# Pairing Charge and Packing on a Basic Helical Surface

A lysine- and arginine-rich surface poses a double problem for a binder. Its positive charges call for acidic partners, yet the leucines among them offer little to a charged group and favor nonpolar contact. A glutamate in the same region can repel acids placed too close to it. The target here is a DUF3718 domain-containing protein from Colwelliaceae, and the binder is an antibody Fv. All structures and binding effects below are computed, not measured; however plausible, they remain predictions.

Target sequence: MKVTYYIVFFVFTYTLLPTPSYAFNISKNICEYIAADDKKRLRKLLKQNRLKLRKLFTHISCNADNMLIFAAKRKTNKVGELLVKKLPKEVLKEHLAETESLSPEIATLIKERIK

Starting binder: VH: DVQLQESGPSLVKPSQTLSLTCSVTGDTIGVYGWSWIRKFPGNRLEYMGYVSKDGETYYNPSLKSRISITRDTSKNQYYLDLNSVTTEDTATYYCANDDSDYWGQGTLVTVSA VL: DIVLTQSPATLSVTPGNSVSLSCRASQSVLKLLHWYQQKSHESPRLLIKFASTLESGIPSRFSGSGSGTDFTLSINSVETEDFGMYFCQQSLSDPDTFGGGTKLEIK

A model of the two together, with the target as the first chain:
């Protein structure tokens, strides 16, 4: 009784399986980075995607707040510093009074920038 | 009603500076941010840059070393300077507010030897 | 730079019929996508801002929809004054970019 075994060398051709496309959710990521006071990741997101904060600011809401007020409420001062550097002066002036009631630290940065 | 009108030369030689004026009537320029947009032959539109109502500027990176946008609030005018032009800068130039709901009529600028 | 691809390049329509124009972005622009009309020898005219908000003074037969990467401008019952070029523009990322346009012409 002759049994012939064919050893087939199974070449795993992992040709590119479709990588799951995550819908990159810019607003979710921005809000998460602000909440975590993650200045480094937020700066990277803004720079790599060349985001126009003046246009984006009015369309991003974090827990019903704009980015600046959200940072002020959470007292996330590293992110707050970044936002004060990157937002237009007109946006900072508009929100100074409310920011001051929530975070004197971030309000001081605003005052210094718009001086 | 707000109206914008571009003015400046229609012909510029290569290597010169293209200088345009946008005159605004019907409101003060301190109310808006202001942009320059151009349309090339073949219907390609390019956003050139912006000046805010507080005087801050933002330029298209492809133009950043050549472009200057300035304003004179006393004359209710803002300006485009584009340095070192080539024939590839031939286009119709538009001024507009930043929200792009007010546009000038456009001015054709030809760059030719 | 974010590439906006408009289709079709040319759209022939009989007045009274409805049409849809497509704009596809190379990456998400959220809702920061705007539609313009430009007739011969005229400046661009803003029709729709932020994907779906009708600009003041624009007829209600114009509407916009979409978010992310896929956007549509719809014109119900096209009128003779609607013929011309239509452009989309994104304002999320520097530099702002425009689509190549769709020419709407009489059939």

Prefixes H: and L: mark the binder's heavy and light chains; residues without a prefix belong to the target. Numbering runs sequentially along each chain. The starting binder is the first working design, and each mutant is compared with the working design of its moment.

## Light-chain CDR3 and the target's lysine

The first mutant carries L:D96G, in CDR-L3. Set against the working design, it is predicted to be a far weaker binder of the target, so the working design stands. L:D96 forms a salt bridge with K52. Glycine has no side chain to carry that charge, which probably contributes to the loss, although the mutant's modelled placement is too uncertain to show its contacts.

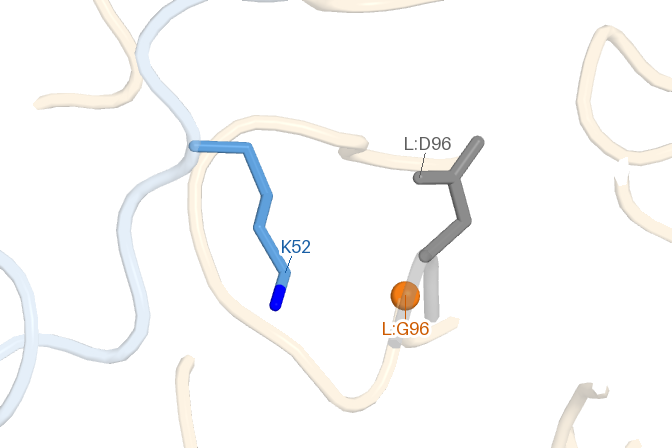
L:D96G beside target residue K52, with the old side chain gray, the new one orange and the target blue. Here and below, any dashes link polar atoms that lie close in one sampled model; the text counts only contacts that most of the models share.

## Aromatic and acidic contacts from both chains

The next mutant combines H:Y50F, in CDR-H2, with L:L32F, in CDR-L1. Model output for the pair shows essentially unaltered binding to the target, and the working design is kept. H:F50 still packs against R54, as the tyrosine does. L:F32 keeps the leucine's contacts with K55 and H59 and adds L56. Both substitutions leave a large nonpolar surface in place, which may be why the pair is tolerated.

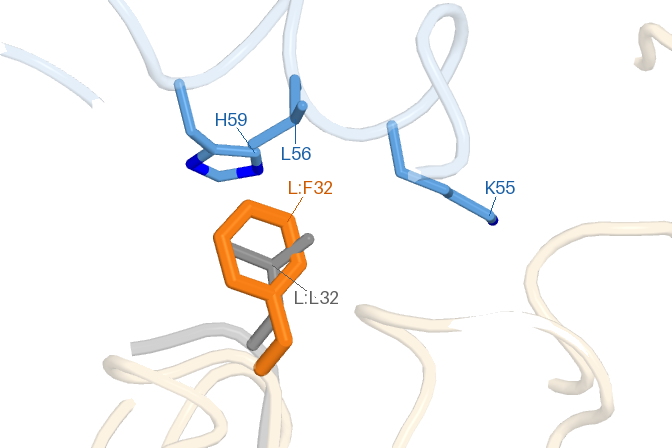
L:L32F beside target residues K55, L56 and H59.

H:D99L, in CDR-H3, and L:D94L, in CDR-L3, come together. As a result of H:D99L + L:D94L, predicted affinity toward the target is largely lost, and neither substitution is carried forward. In the working design, H:D99 forms a salt bridge with K55, while L:D94 packs against K52 and shares a backbone-to-backbone hydrogen bond with R50. Leucine cannot supply the negative charge, a likely handicap on a basic surface. The mutant's placement is unreliable, however, and the pair does not show which change matters more.

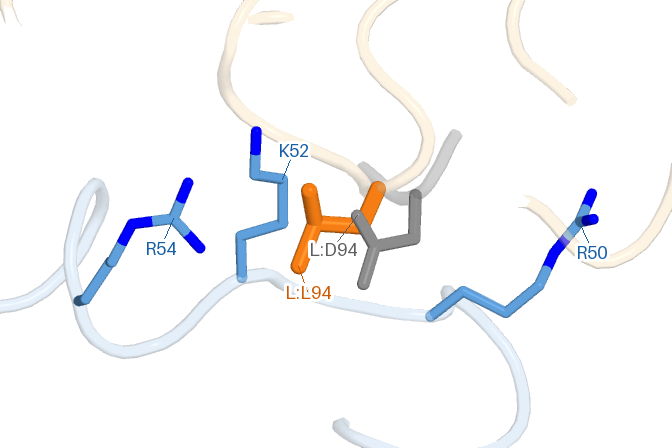
L:D94L, laid onto the earlier design's pose, with target residues R50, K52 and R54.

## Hydrophobic contact in CDR-L3, acidic contact in CDR-H2

L:L92I exchanges one aliphatic side chain for another in CDR-L3. With this substitution, the binder's association with the target seems to improve plainly in the model, and the mutant becomes the working design. Isoleucine keeps the packing against L51 and L56 and the backbone-to-backbone hydrogen bond with K52. Elsewhere, some contacts of H:D54 and H:E56 disappear. The listed contacts therefore do not explain the gain.

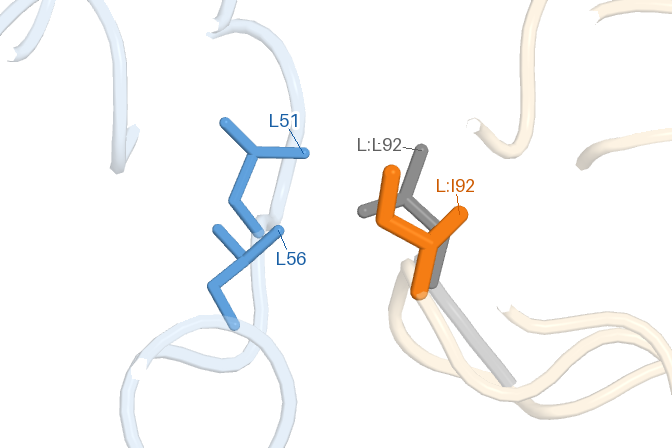
L:L92I beside target residues L51 and L56, with the old binder laid onto the new pose.

H:D54E lengthens an acidic side chain in CDR-H2. As long as it is the only change, the binder is expected to track the working design closely, so the aspartate stays. H:D54 packs against K89. Glutamate keeps that contact and gains a salt bridge with K93, but also brings its negative charge near E90. Attraction and repulsion may roughly offset each other here.

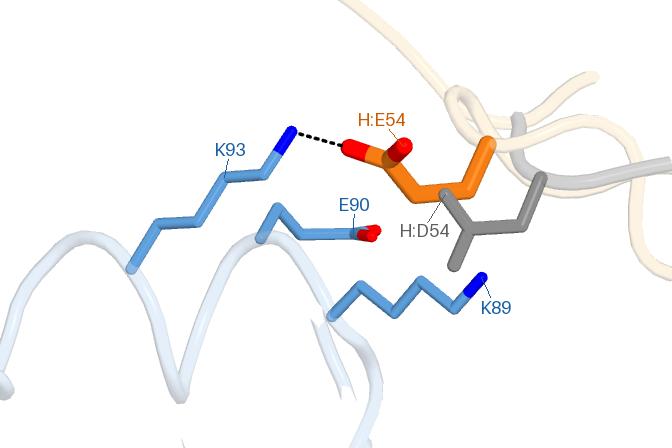
H:D54E beside target residues K89, E90 and K93.

L:I92T returns to CDR-L3 with a smaller, more polar side chain. In this mutant, predicted recognition of the target is about as good as before, and the working design keeps its isoleucine. Threonine loses the packing against L51 and L56 but retains the backbone-to-backbone hydrogen bond with K52. That surviving bond, which does not depend on the side chain, may help explain the tolerance.

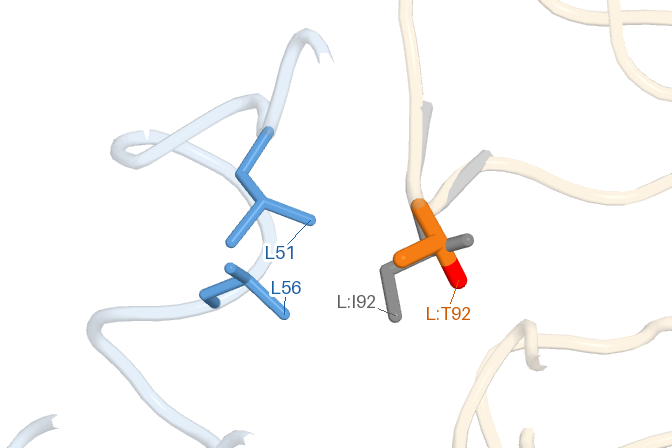
L:I92T beside target residues L51 and L56.

H:Y50E, in CDR-H2, is now joined by L:I92M, in CDR-L3. Set against the working design, the double mutant is predicted to be a weaker binder of the target, and it is set aside. H:Y50 packs against R54; H:E50 forms a salt bridge with it instead. L:M92 still reaches L51 but no longer L56. Meanwhile, H:D98 loses its salt bridges with R54 and K55. The new acid may compete for R54, but the pair leaves the share of each substitution open.

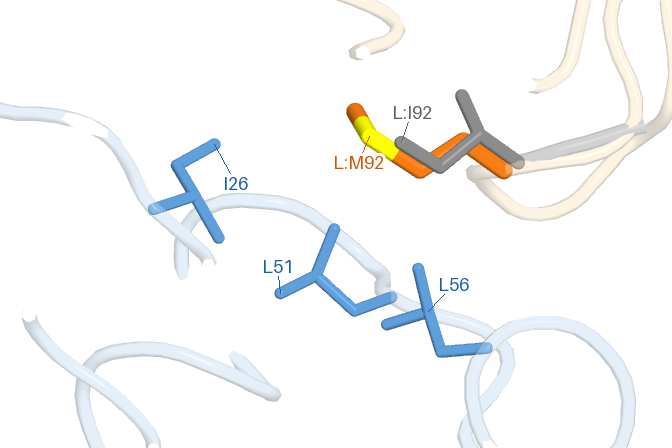
L:I92M beside target residues I26, L51 and L56.

## Heavy-chain CDR1 and CDR2

H:S52L places a larger, nonpolar side chain in CDR-H2. Model output for this mutant shows greatly improved binding to the target, and leucine enters the working design. The serine makes no steady contact with the target, whereas H:L52 packs against R54. The modelled pose also shifts: H:Y32 now packs against V91, and H:D54 forms a salt bridge with R113. Added nonpolar surface plausibly helps, though the shift makes its own share hard to separate.

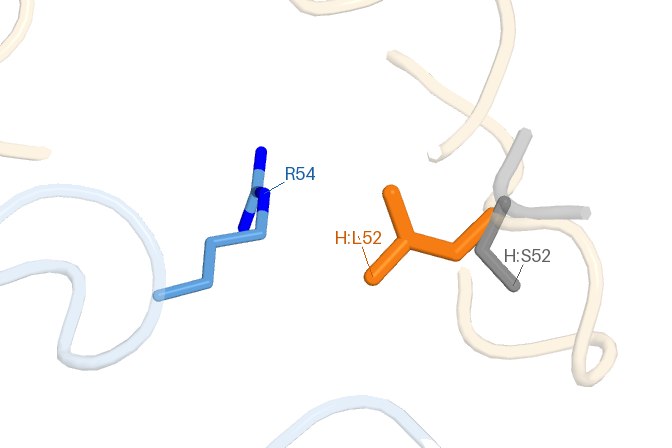
H:S52L beside target residue R54.

H:Y32F, in CDR-H1, and H:Y50S, in CDR-H2, are tested together. As a result of H:Y32F + H:Y50S, predicted affinity toward the target is plainly lost, and both tyrosines remain. H:F32 still packs against V91 but exchanges P88 for E90. H:Y50 both packs against and hydrogen-bonds to R54, while H:S50 makes only marginal contact with it. The loss of an aromatic ring at position 50 is a reasonable suspect, but the pair does not isolate it.

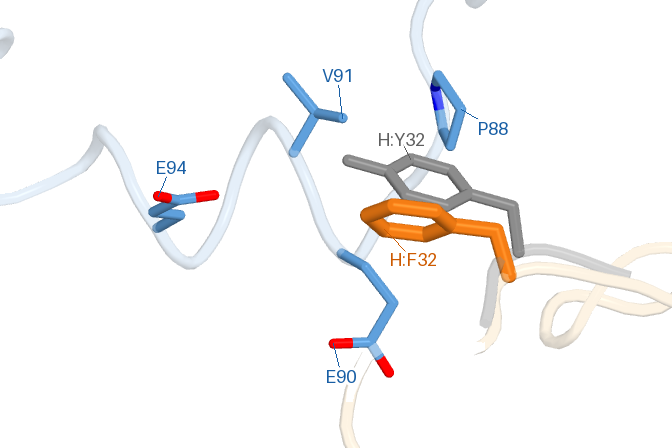
H:Y32F beside target residues P88, E90, V91 and E94.

H:I29R, in CDR-H1, accompanies a second use of H:D54E, in CDR-H2. With H:I29R + H:D54E, the binder's association with the target seems to improve plainly in the model, and both substitutions are carried forward. Neither side chain at position 29 makes a steady contact. H:E54 keeps the aspartate's packing against K89 and salt bridge with R113, and adds a hydrogen bond to the backbone of K89. That bond may help, but the credit cannot be divided between the two substitutions.

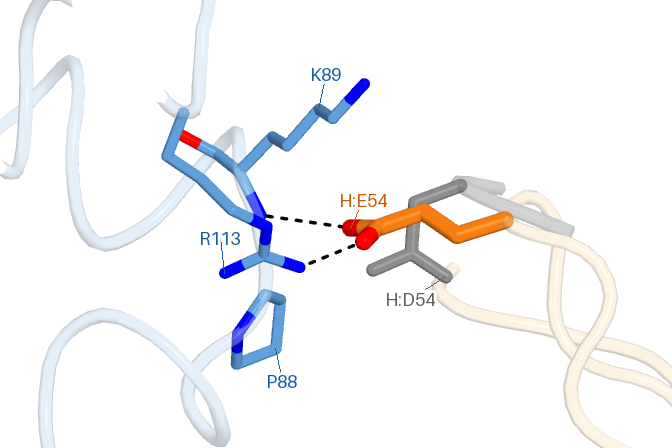
H:D54E beside target residues P88, K89 and R113.

## The CDR3 loops and their neighbors

L:D94R and L:P95F alter adjacent residues in CDR-L3. As long as both are included, the binder is expected to underperform the working design by a wide margin, so neither is kept. L:D94 forms a salt bridge with K52 and backbone hydrogen bonds with R50; L:P95 has only slight contact with R50. Arginine reverses the charge at position 94, a probable source of repulsion beside K52. The mutant's placement is not dependable, and the effect of phenylalanine is not separated.

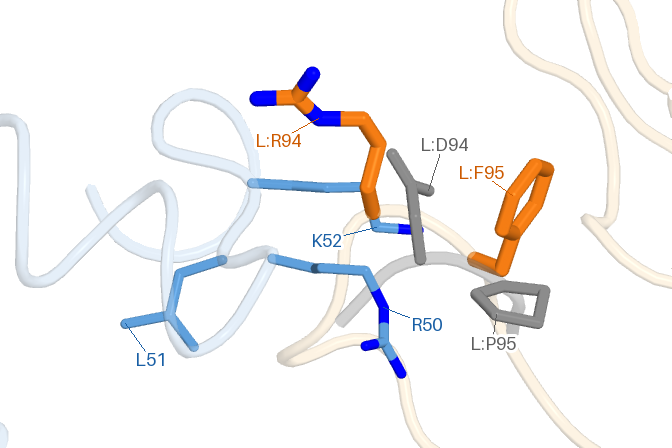
L:D94R and L:P95F, laid onto the earlier design's pose, with target residues R50, L51 and K52.

H:D98W replaces an acid in CDR-H3 with a large aromatic residue. In this mutant, predicted recognition of the target is far poorer, and the aspartate stays. H:D98 forms salt bridges with R54 and K55, and its backbone hydrogen-bonds to K55. Tryptophan packs against the same two residues but cannot replace the charge. Packing alone seems a poor substitute for ionic pairing here.

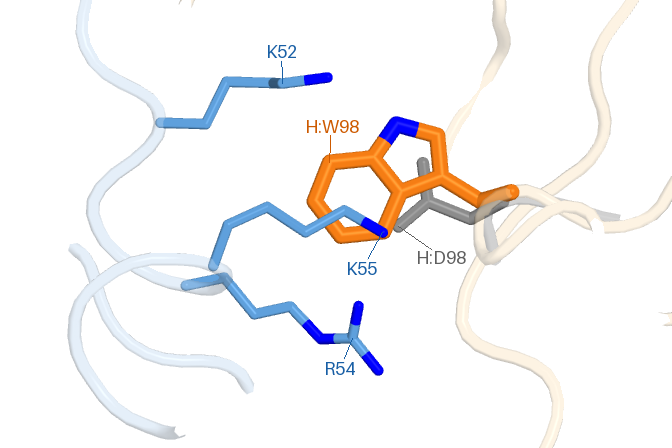
H:D98W beside target residues K52, R54 and K55.

L:S93L puts a bulkier, nonpolar side chain in CDR-L3. Set against the working design, the mutant is predicted to be a weaker binder of the target, and serine is retained. The side chain of L:S93 hydrogen-bonds to the backbone of N49 and R50. Leucine packs against R50 but cannot form those bonds, which probably accounts for at least part of the loss.

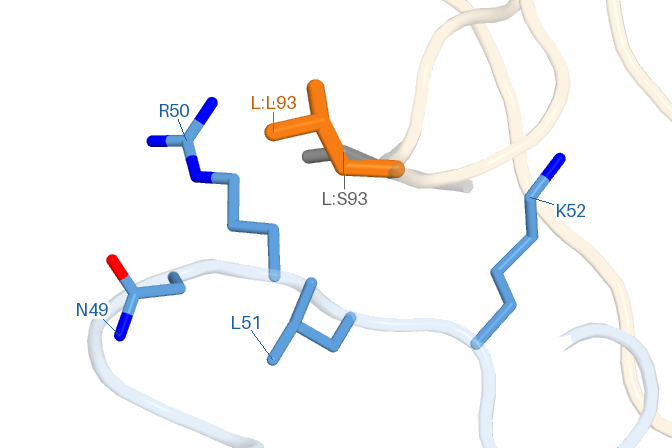
L:S93L beside target residues N49, R50, L51 and K52.

H:D98M, in CDR-H3, is paired with L:S28D, in CDR-L1. Model output for the pair shows severely impaired binding to the target, and the working design is unchanged. Methionine at H:98 has no steady target contact, in place of the aspartate's salt bridges with R54 and K55. L:S28 packs against A23, whereas L:D28 only grazes Y22 and I26. The missing acid at H:98 is a likely contributor, but this pair does not isolate it.

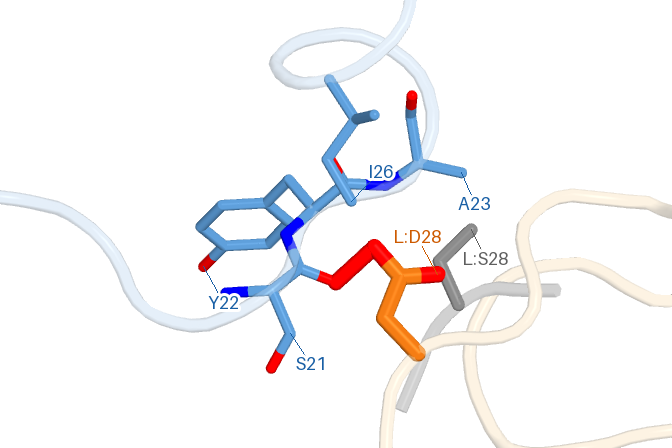
L:S28D beside target residues S21, Y22, A23 and I26.

H:Y50D brings a short acidic side chain to CDR-H2. As a result of H:Y50D, predicted affinity toward the target is largely lost, and the tyrosine remains. H:Y50 packs against R54, but H:D50 makes no steady contact with the target. A negative charge near a basic surface is apparently not enough when the aromatic packing disappears.

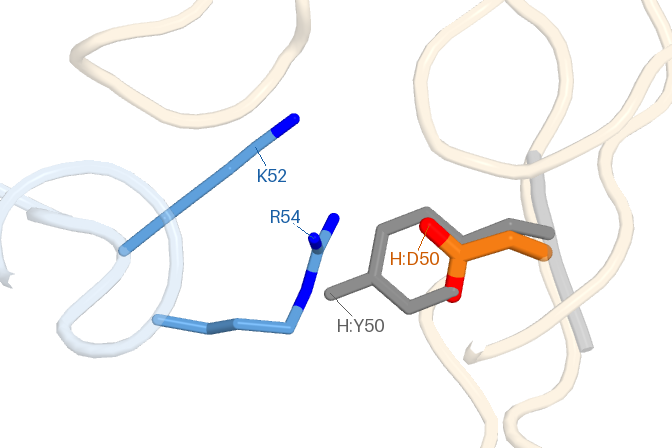
H:Y50D beside target residues K52 and R54.

The overall best is therefore the working design carrying L:L92I, H:S52L, H:I29R and H:D54E. It is predicted to bind far better than the starting binder.

Final binder: VH: DVQLQESGPSLVKPSQTLSLTCSVTGDTRGVYGWSWIRKFPGNRLEYMGYVLKEGETYYNPSLKSRISITRDTSKNQYYLDLNSVTTEDTATYYCANDDSDYWGQGTLVTVSA VL: DIVLTQSPATLSVTPGNSVSLSCRASQSVLKLLHWYQQKSHESPRLLIKFASTLESGIPSRFSGSGSGTDFTLSINSVETEDFGMYFCQQSISDPDTFGGGTKLEIK

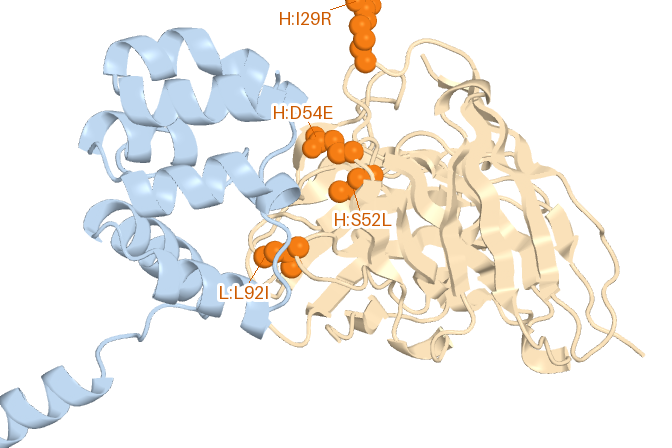
The whole final complex, with the target pale blue, the binder pale orange and the side chains that differ from the start shown as orange spheres.

## What this target wants from a binder

The predictions favor acids at specific places on the basic surface. H:D98, facing R54 and K55, has the clearest support: tryptophan alone is far worse, and methionine fares badly in a pair. L:D96, opposite K52, also appears important. H:D99 and L:D94 are sensible acids to keep, but their evidence comes only from combined substitutions.

Packing matters alongside charge. At H:50, the predictions favor an aromatic ring against R54; phenylalanine appears tolerable in a pair, while aspartate alone is strongly disfavored. Leucine at H:52 is the clearest single gain. At L:92, isoleucine is preferred to leucine, yet threonine scarcely changes the prediction, so nonpolar packing there is not strictly required. L:S93 favors a small side chain that can hydrogen-bond.

At H:54, either acid is acceptable, and glutamate's advantage appears only alongside H:I29R. What to avoid is trading the key acids for nonpolar residues, adding bulk at L:93, or assuming that any acid near an arginine will help.